# Fitting a helical minibinder to a helix-turn-helix protein

A surface that mixes nonpolar side chains with exposed backbone poses a chemical problem: a partner must cover the oily groups without leaving buried polar atoms short of hydrogen bonds. The site considered here, on a helix-turn-helix domain-containing protein from Alphaproteobacteria, spreads this mixture over a helix, a strand and neighboring loops.

Target sequence: MMITPAQFRAARALLGLSQEEVAAQAHVSKRTVVSLERGRPTLNATENAVMMALIEAGVLFTPAMTGEGPGVRFARDPEA

Starting binder, 75 residues: SSEELNELLGPEGRAIRRATIKKKIKNFEFRFKDLEEALKEAEKSNSPDSRAQAQFYRNALALVAQRIESLKAQL

The two are predicted to dock like this:
């Protein structure tokens, strides 16, 4: 899994979305979003759908690096 | 299916659906550019961390590109 459960929870929190709202946007069940956020096994296609919904909504995921934990931030605004 | 939904919608509904899809495409094209910039930044270094980060962004770019093409096919 490329995105950690903590990153999924943080992305949803940044966007101010409920688990239900994320599930609706990704076209998955709420149970699926709960499972991802708890680190339970999920299909890669399901995980990608949730990740894509969050990216569409306006976040960028940053993977863990040596000396840096994994993260998430708001997507950049190119016309700011 | 997209074709079944179009047949159930009147001309106003089809125009709204098409505009919604076009808006989603523009959003994803915007995200694609953000990810490209993140990839460019990761590629400035050859460290193992930078290579892993670059691979993550390449994978995300591929998924976003697939989504854009899928949305375009629905127009």
């Amino acid at each position: 899994m490329m995105i950690t459960p903590a990153q999924f929870r943080a992305a949803r929190a940044l966007l101010g979305l409920s688990q239900e709202e994320v599930a609706a946007q990704a076209h998955v069940s709420k149970r699926t979003v709960v499972s991802l956020e708890r680190g339970r096994p999920t299909l890669n296609a399901t995980e990608n759908a949730v990740m894509m919904a969050l990216i569409e909504a306006g976040v960028l995921f940053t993977p863990a690096m040596t000396g840096e934990g994994p993260g998430v931030r708001f997507a950049r605004d190119p016309e700011a | 299916s997209s074709e079944e939904l179009n047949e159930l919608l009147g001309p106003e509904g089809r125009a709204i659906r098409r505009a919604t899809i076009k808006k989603k495409i523009k959003n994803f094209e915007f995200r694609f550019k953000d990810l490209e910039e993140a990839l460019k930044e990761a590629e400035k270094s050859n460290s193992p961390d930078s290579r892993a980060q670059a691979q993550f962004y390449r994978n995300a770019l591929a998924l976003v590109a697939q989504r854009i093409e899928s949305l375009k096919a629905q127009l």

All structures and changes in binding below come from computation, not measurement. Each candidate is made from the parent, meaning the best design so far, and compared with it.

## F28Y

Phe28, in the binder's second helix, rests against target Met52 and Glu56. The predicted result of substituting tyrosine is essentially unchanged binding, so the parent stays. Tyr28 keeps both neighbors and hydrogen-bonds to Glu56, a bond that may only repay the cost of displacing water.

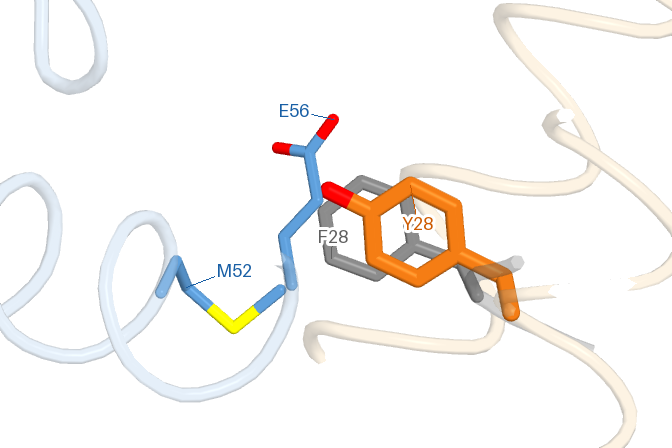
F28Y, with the old side chain in gray, the new one in orange, and target Met52 and Glu56 in blue. These views use one predicted model apiece and draw its polar contacts as dashes; the text follows the consensus of the predictions, so the two can differ.

## Y57N and V64L

In the binder's third helix, Tyr57 touches target Leu60 and Val64 touches target Met52. Versus the parent, the candidate with asparagine and leucine at these positions is predicted to bind worse and is dropped. It cannot be placed reliably on the target, so contacts offer no explanation, and neither substitution can be singled out.

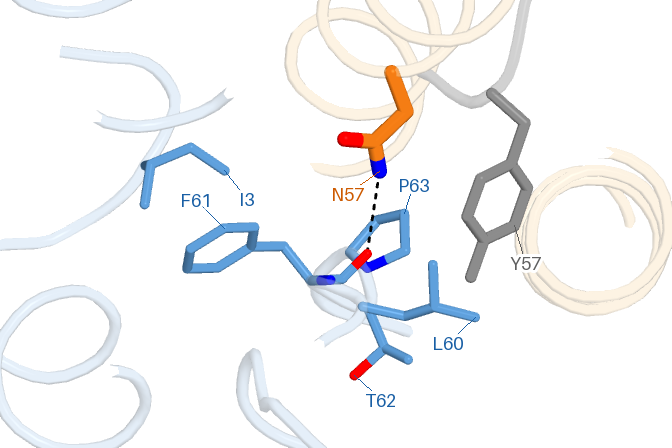
Y57N, shown with target Ile3, Leu60, Phe61, Thr62 and Pro63.

## L35Y

Binder Leu35, in the second helix, lies against target Leu60. With the parent as reference, tyrosine gives far better computed binding and is carried forward. Tyr35 still touches Leu60 and adds a hydrogen bond to the backbone of target Phe61. The likely advantage is that one side chain serves both the nonpolar and polar parts of the strand.

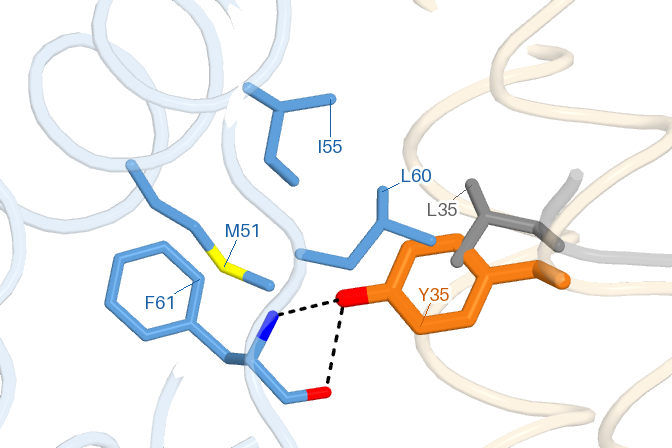
L35Y among target Met51, Ile55, Leu60 and Phe61.

## F30E and Q53M

Binder Phe30, which contacts target Arg76, Asp77 and Pro78, becomes glutamate, while binder Gln53, beside target Pro63 and Met65, becomes methionine. The modeled complex suggests that the pair tightens binding, and this candidate becomes the parent.

Glu30 touches target Arg76 and hydrogen-bonds to it through its own backbone, while Met53 keeps the glutamine's neighbors. An acid plausibly suits the arginine, and methionine the nonpolar loop residues, but their contributions cannot be separated here.

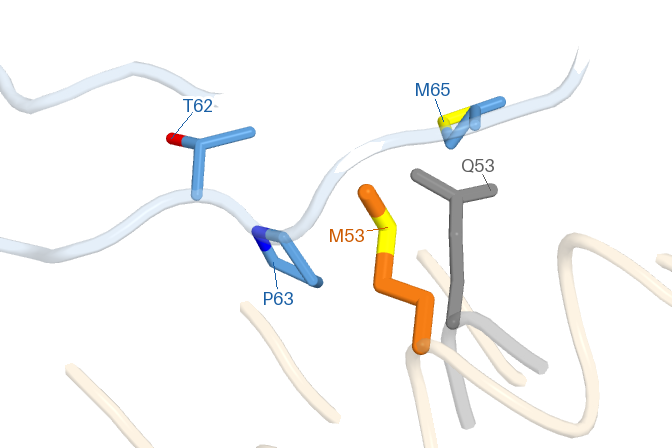
Q53M beside target Thr62, Pro63 and Met65.

## E29K

Glu29, in the binder's second helix, makes no lasting contact with the target. Reversing its charge with lysine leaves predicted binding about the same, and the parent is retained. Lys29 finds no steady partner either, which probably explains the indifference.

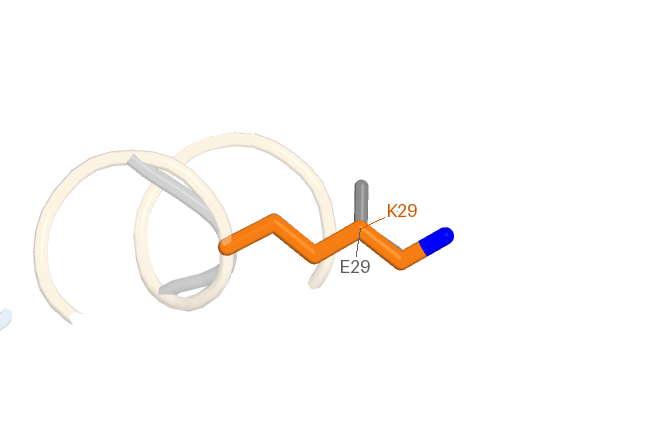
E29K, with no target residue near enough to be drawn.

## R31N

Binder Arg31 lies along target Ile55, Gly58 and Ala75, close to the like charge of target Arg76. Versus the parent, the asparagine candidate is predicted to bind far worse and is discarded. Asn31 touches Ile55 and hydrogen-bonds to its backbone but no longer reaches the others, and binder Glu30 loses Arg76. Arginine's long chain apparently supplies packing that outweighs any repulsion.

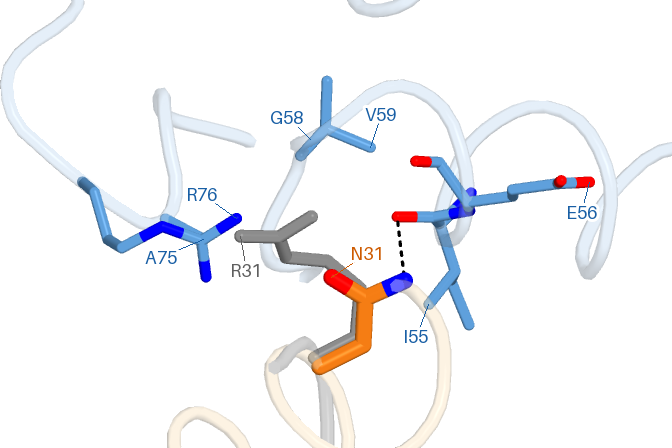
R31N, with target residues including Ile55, Gly58, Ala75 and Arg76.

## A38L

Binder Ala38 only grazes target Leu60. Set against the parent, leucine is about equivalent in computed binding and is not adopted. Leu38 merely brushes target Arg73, while contacts elsewhere are both gained and lost. The position seems too peripheral for added bulk to matter.

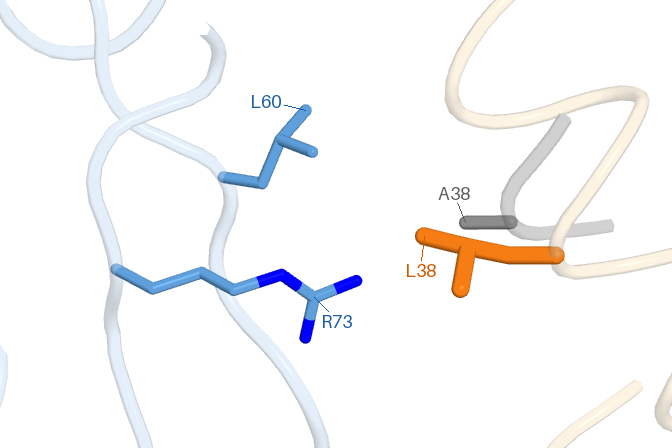
A38L near target Leu60 and Arg73.

## Y35L

In the current parent, Tyr35 contacts target Ile55 and Leu60 and hydrogen-bonds to the backbone of target Val59 and Phe61. Modeling suggests that restoring leucine greatly loosens binding, so tyrosine stays. Leu35 retains only Leu60, and binder Tyr57 also loses its hold on the strand. Tyr35 may therefore both anchor the binder and help position the other tyrosine.

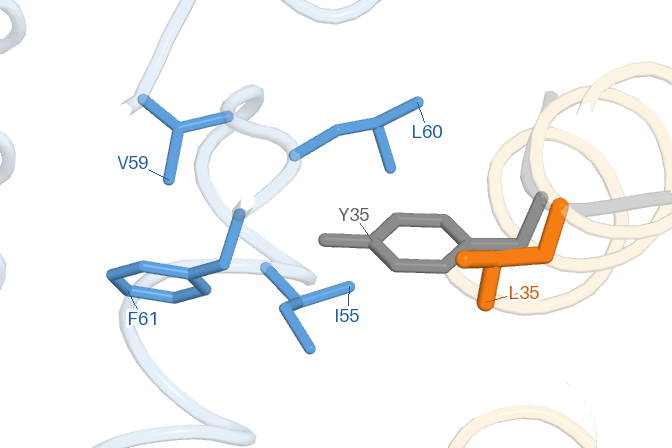
Y35L facing target Ile55, Val59, Leu60 and Phe61.

## R31V

Valine now replaces binder Arg31, the residue spanning target Ile55, Gly58 and Ala75. The prediction is poorer binding, and the parent stands. Val31 touches target Ile55 and Leu60, and binder Glu30 gains a salt bridge to target Arg76, but binder Asp34 loses its packing against Ala75 and Arg76. Like asparagine, valine is probably too short to bridge the target's helix and loop.

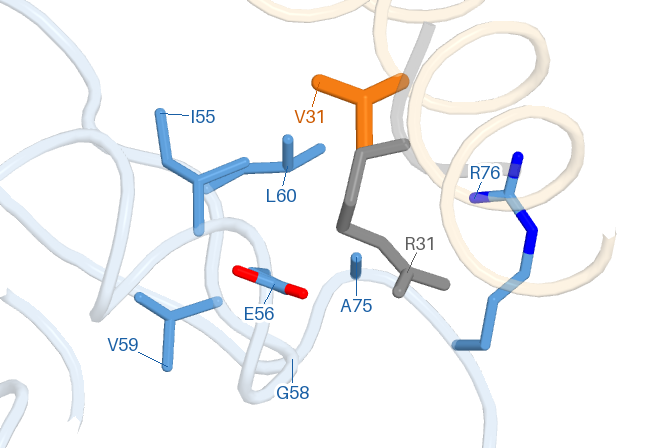
R31V, with target residues including Ile55, Leu60, Ala75 and Arg76.

## D34E and A60L

Binder Asp34 touches target Ala75 and forms a salt bridge with target Arg76, while binder Ala60 just reaches target Met1. Versus the parent, enlarging them to glutamate and leucine is predicted to weaken binding, and neither is kept.

Glu34 preserves the aspartate's interactions and Leu60 meets target Met2 and Met51, but binder Glu30 loses Arg76. The extra bulk may disturb the fit, although the contacts do not show which substitution is responsible.

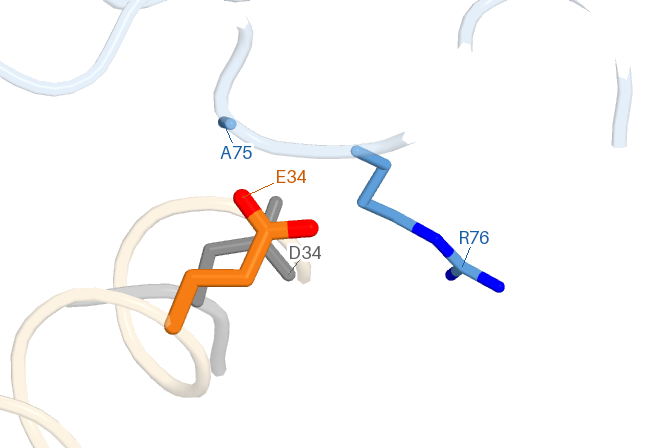
D34E beside target Ala75 and Arg76.

## Y57W

Binder Tyr57 covers target Leu60 and hydrogen-bonds to the backbone of target Phe61. With the parent as reference, tryptophan gives far worse computed binding and is rejected. Trp57 contacts target Leu60, Thr62 and Pro63 but lacks the hydrogen bond. Broader packing apparently cannot replace a well-placed hydroxyl.

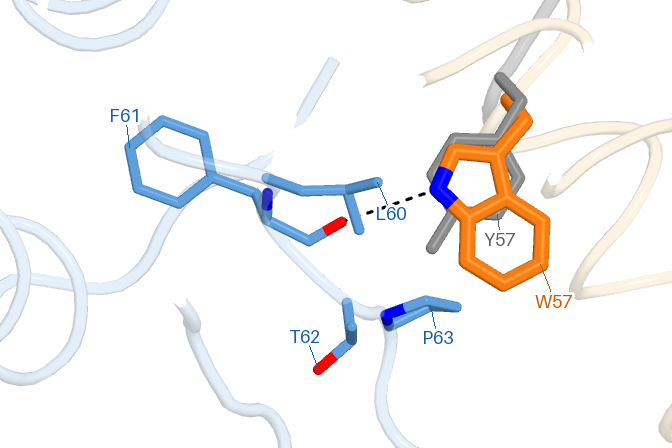
Y57W against target Leu60, Phe61, Thr62 and Pro63.

## Y57K

Lysine offers a flexible, charged alternative to binder Tyr57, which engages target Leu60 and the Phe61 backbone. The modeled complex suggests much looser binding, so the parent remains. Lys57 only skims the strand, forming no backbone hydrogen bond, and binder Tyr35 loses target Ile55. Together with the tryptophan result, this implies that the site favors tyrosine's particular geometry of ring and hydroxyl.

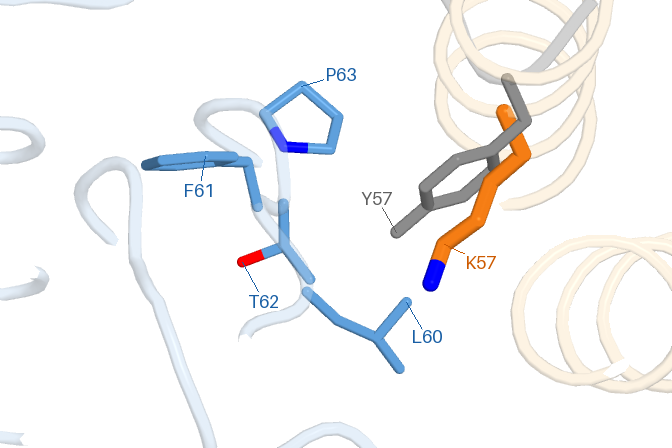
Y57K alongside target Leu60, Phe61, Thr62 and Pro63.

## L63K

Binder Leu63, in the third helix, touches target Asn48 and Met52. Substituting lysine leaves predicted binding essentially unaffected, and leucine is retained. Lys63 lies against target Met51 and Met52, where its methylene groups presumably stand in for leucine while the charged tip stays in water.

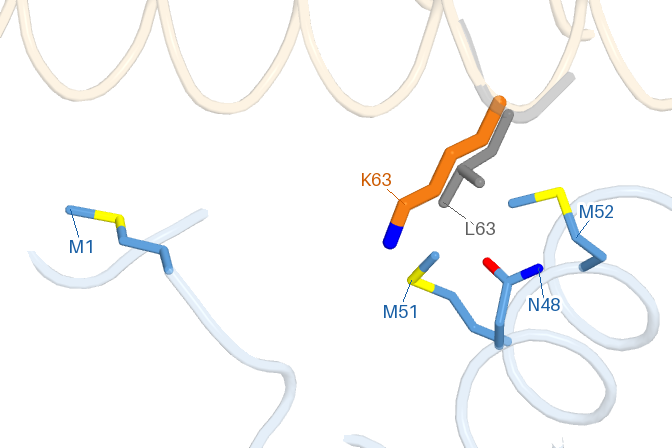
L63K among target Met1, Asn48, Met51 and Met52.

## R67S

Arg67, farther along the binder's third helix, has no persistent target contact in this parent. The serine candidate is predicted to bind better and becomes the new parent.

Ser67 makes only glancing contact with target Met52. Elsewhere, target Glu56 trades a salt bridge with binder Lys24 for a hydrogen bond with binder Asn27, and binder Tyr57 gains target Pro63. Removing a large, unpaired side chain may let the helices settle, but the local contacts do not explain the gain.

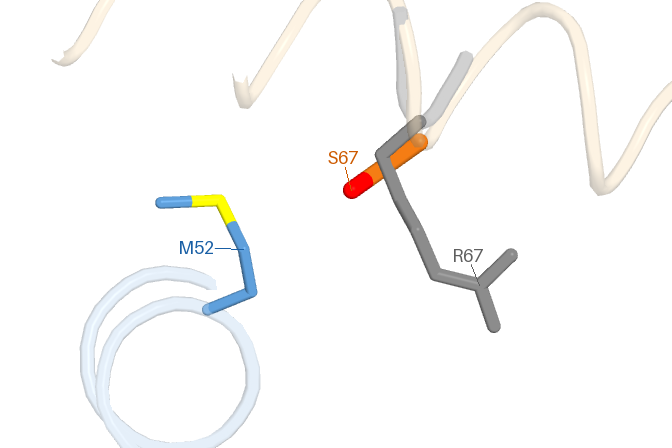
R67S near target Met52.

## K33E and M53E

Binder Lys33 scarcely reaches target Arg76, and binder Met53 rests on target Pro63 and Met65. Set against the parent, changing both to glutamate gives about equivalent computed binding, and neither is adopted. Glu33 forms a salt bridge with Arg76 and Glu53 keeps the methionine's neighbors, while binder Tyr57 loses Pro63. The substitutions may each be neutral, or they may offset one another.

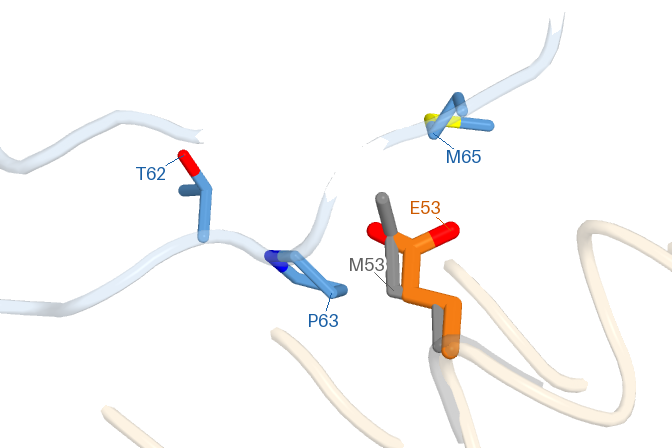
M53E beside target Thr62, Pro63 and Met65.

## A60V

Binder Ala60 now lightly touches target Met52. Modeling suggests that valine does not appreciably change binding, so alanine stays. Val60 only grazes target Ile55 and probably buries too little additional surface to matter.

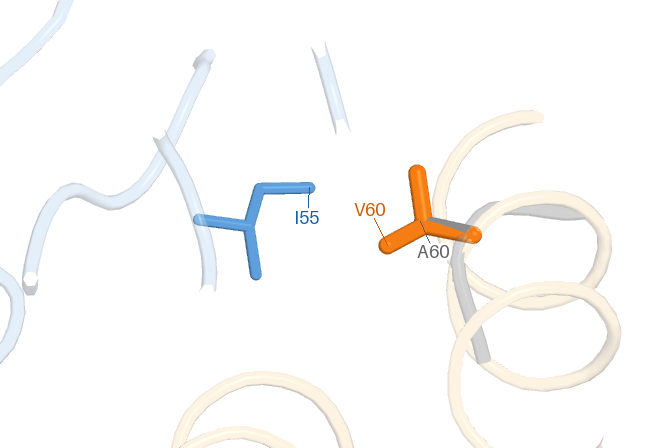
A60V near target Ile55.

## Q55V

Gln55, in the binder's third helix, has no stable partner on the target. With valine in its place, the prediction is much the same binding, and the parent is kept. Val55 also lacks steady contacts, consistent with a position outside the interface.

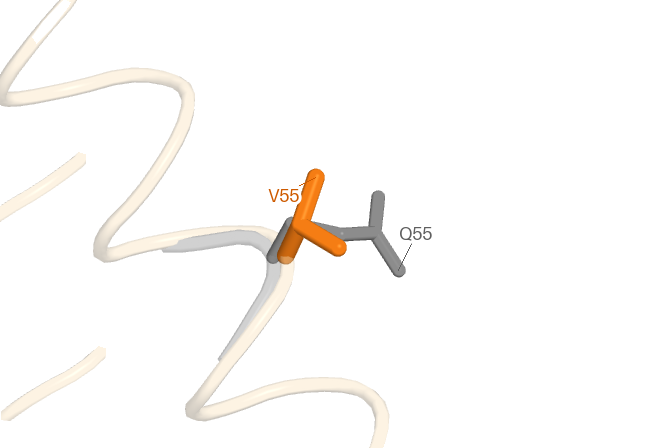
Q55V, with no target residue close enough to appear.

## F28L and A38L

Binder Phe28 contacts target Met52 and Glu56, while binder Ala38 brushes target Leu60. Versus the parent, the candidate with leucine at both positions is predicted to bind about equally well and is not carried forward. Leu28 keeps only Glu56, and Leu38 lightly touches Leu60 and target Arg73. Gains and losses elsewhere may roughly balance.

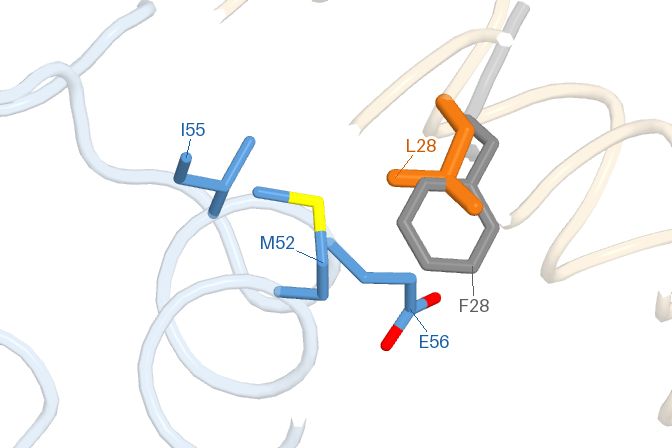
F28L beside target Met52, Ile55 and Glu56.

## The resulting design

The best design carries F30E, L35Y, Q53M and R67S. It is predicted to bind far better than the starting binder, and its interface is modeled with confidence.

Final sequence: SSEELNELLGPEGRAIRRATIKKKIKNFEERFKDYEEALKEAEKSNSPDSRAMAQFYRNALALVAQSIESLKAQL

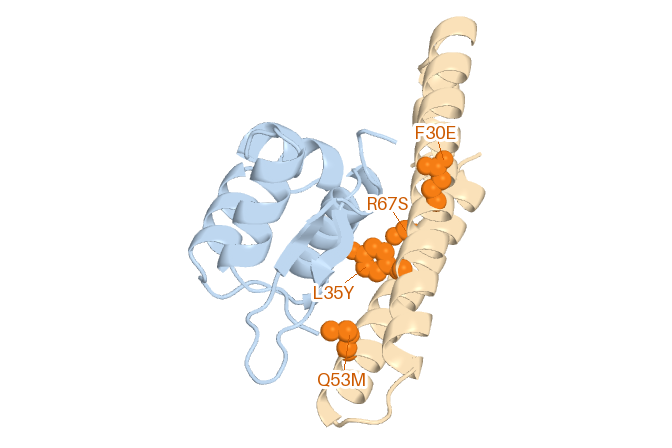
The final complex, with the target in pale blue, the binder in pale orange, and side chains that differ from the start as orange spheres.

## What this target wants from a binder

Above all, the predictions favor tyrosines at binder positions 35 and 57, which cover target Leu60 while hydrogen-bonding to the strand's backbone. They also favor arginine at 31, apparently for its reach from target Ile55 to Ala75.

Around this core, binder Asp34 pairs with target Arg76, binder Phe56 meets target Ile3, Phe61 and Pro63, and binder Asp49 hydrogen-bonds to target Thr66, although none is tested alone. In the binder, Glu30 and Met53 are favored as a pair, and serine is preferred to arginine at 67. Positions 28, 29, 38, 55 and 63 tolerate the substitutions tried without predicted gain.

The predictions argue against shortening binder residue 31, replacing either tyrosine with a side chain that loses its backbone hydrogen bonding, or enlarging 34 and 60 together.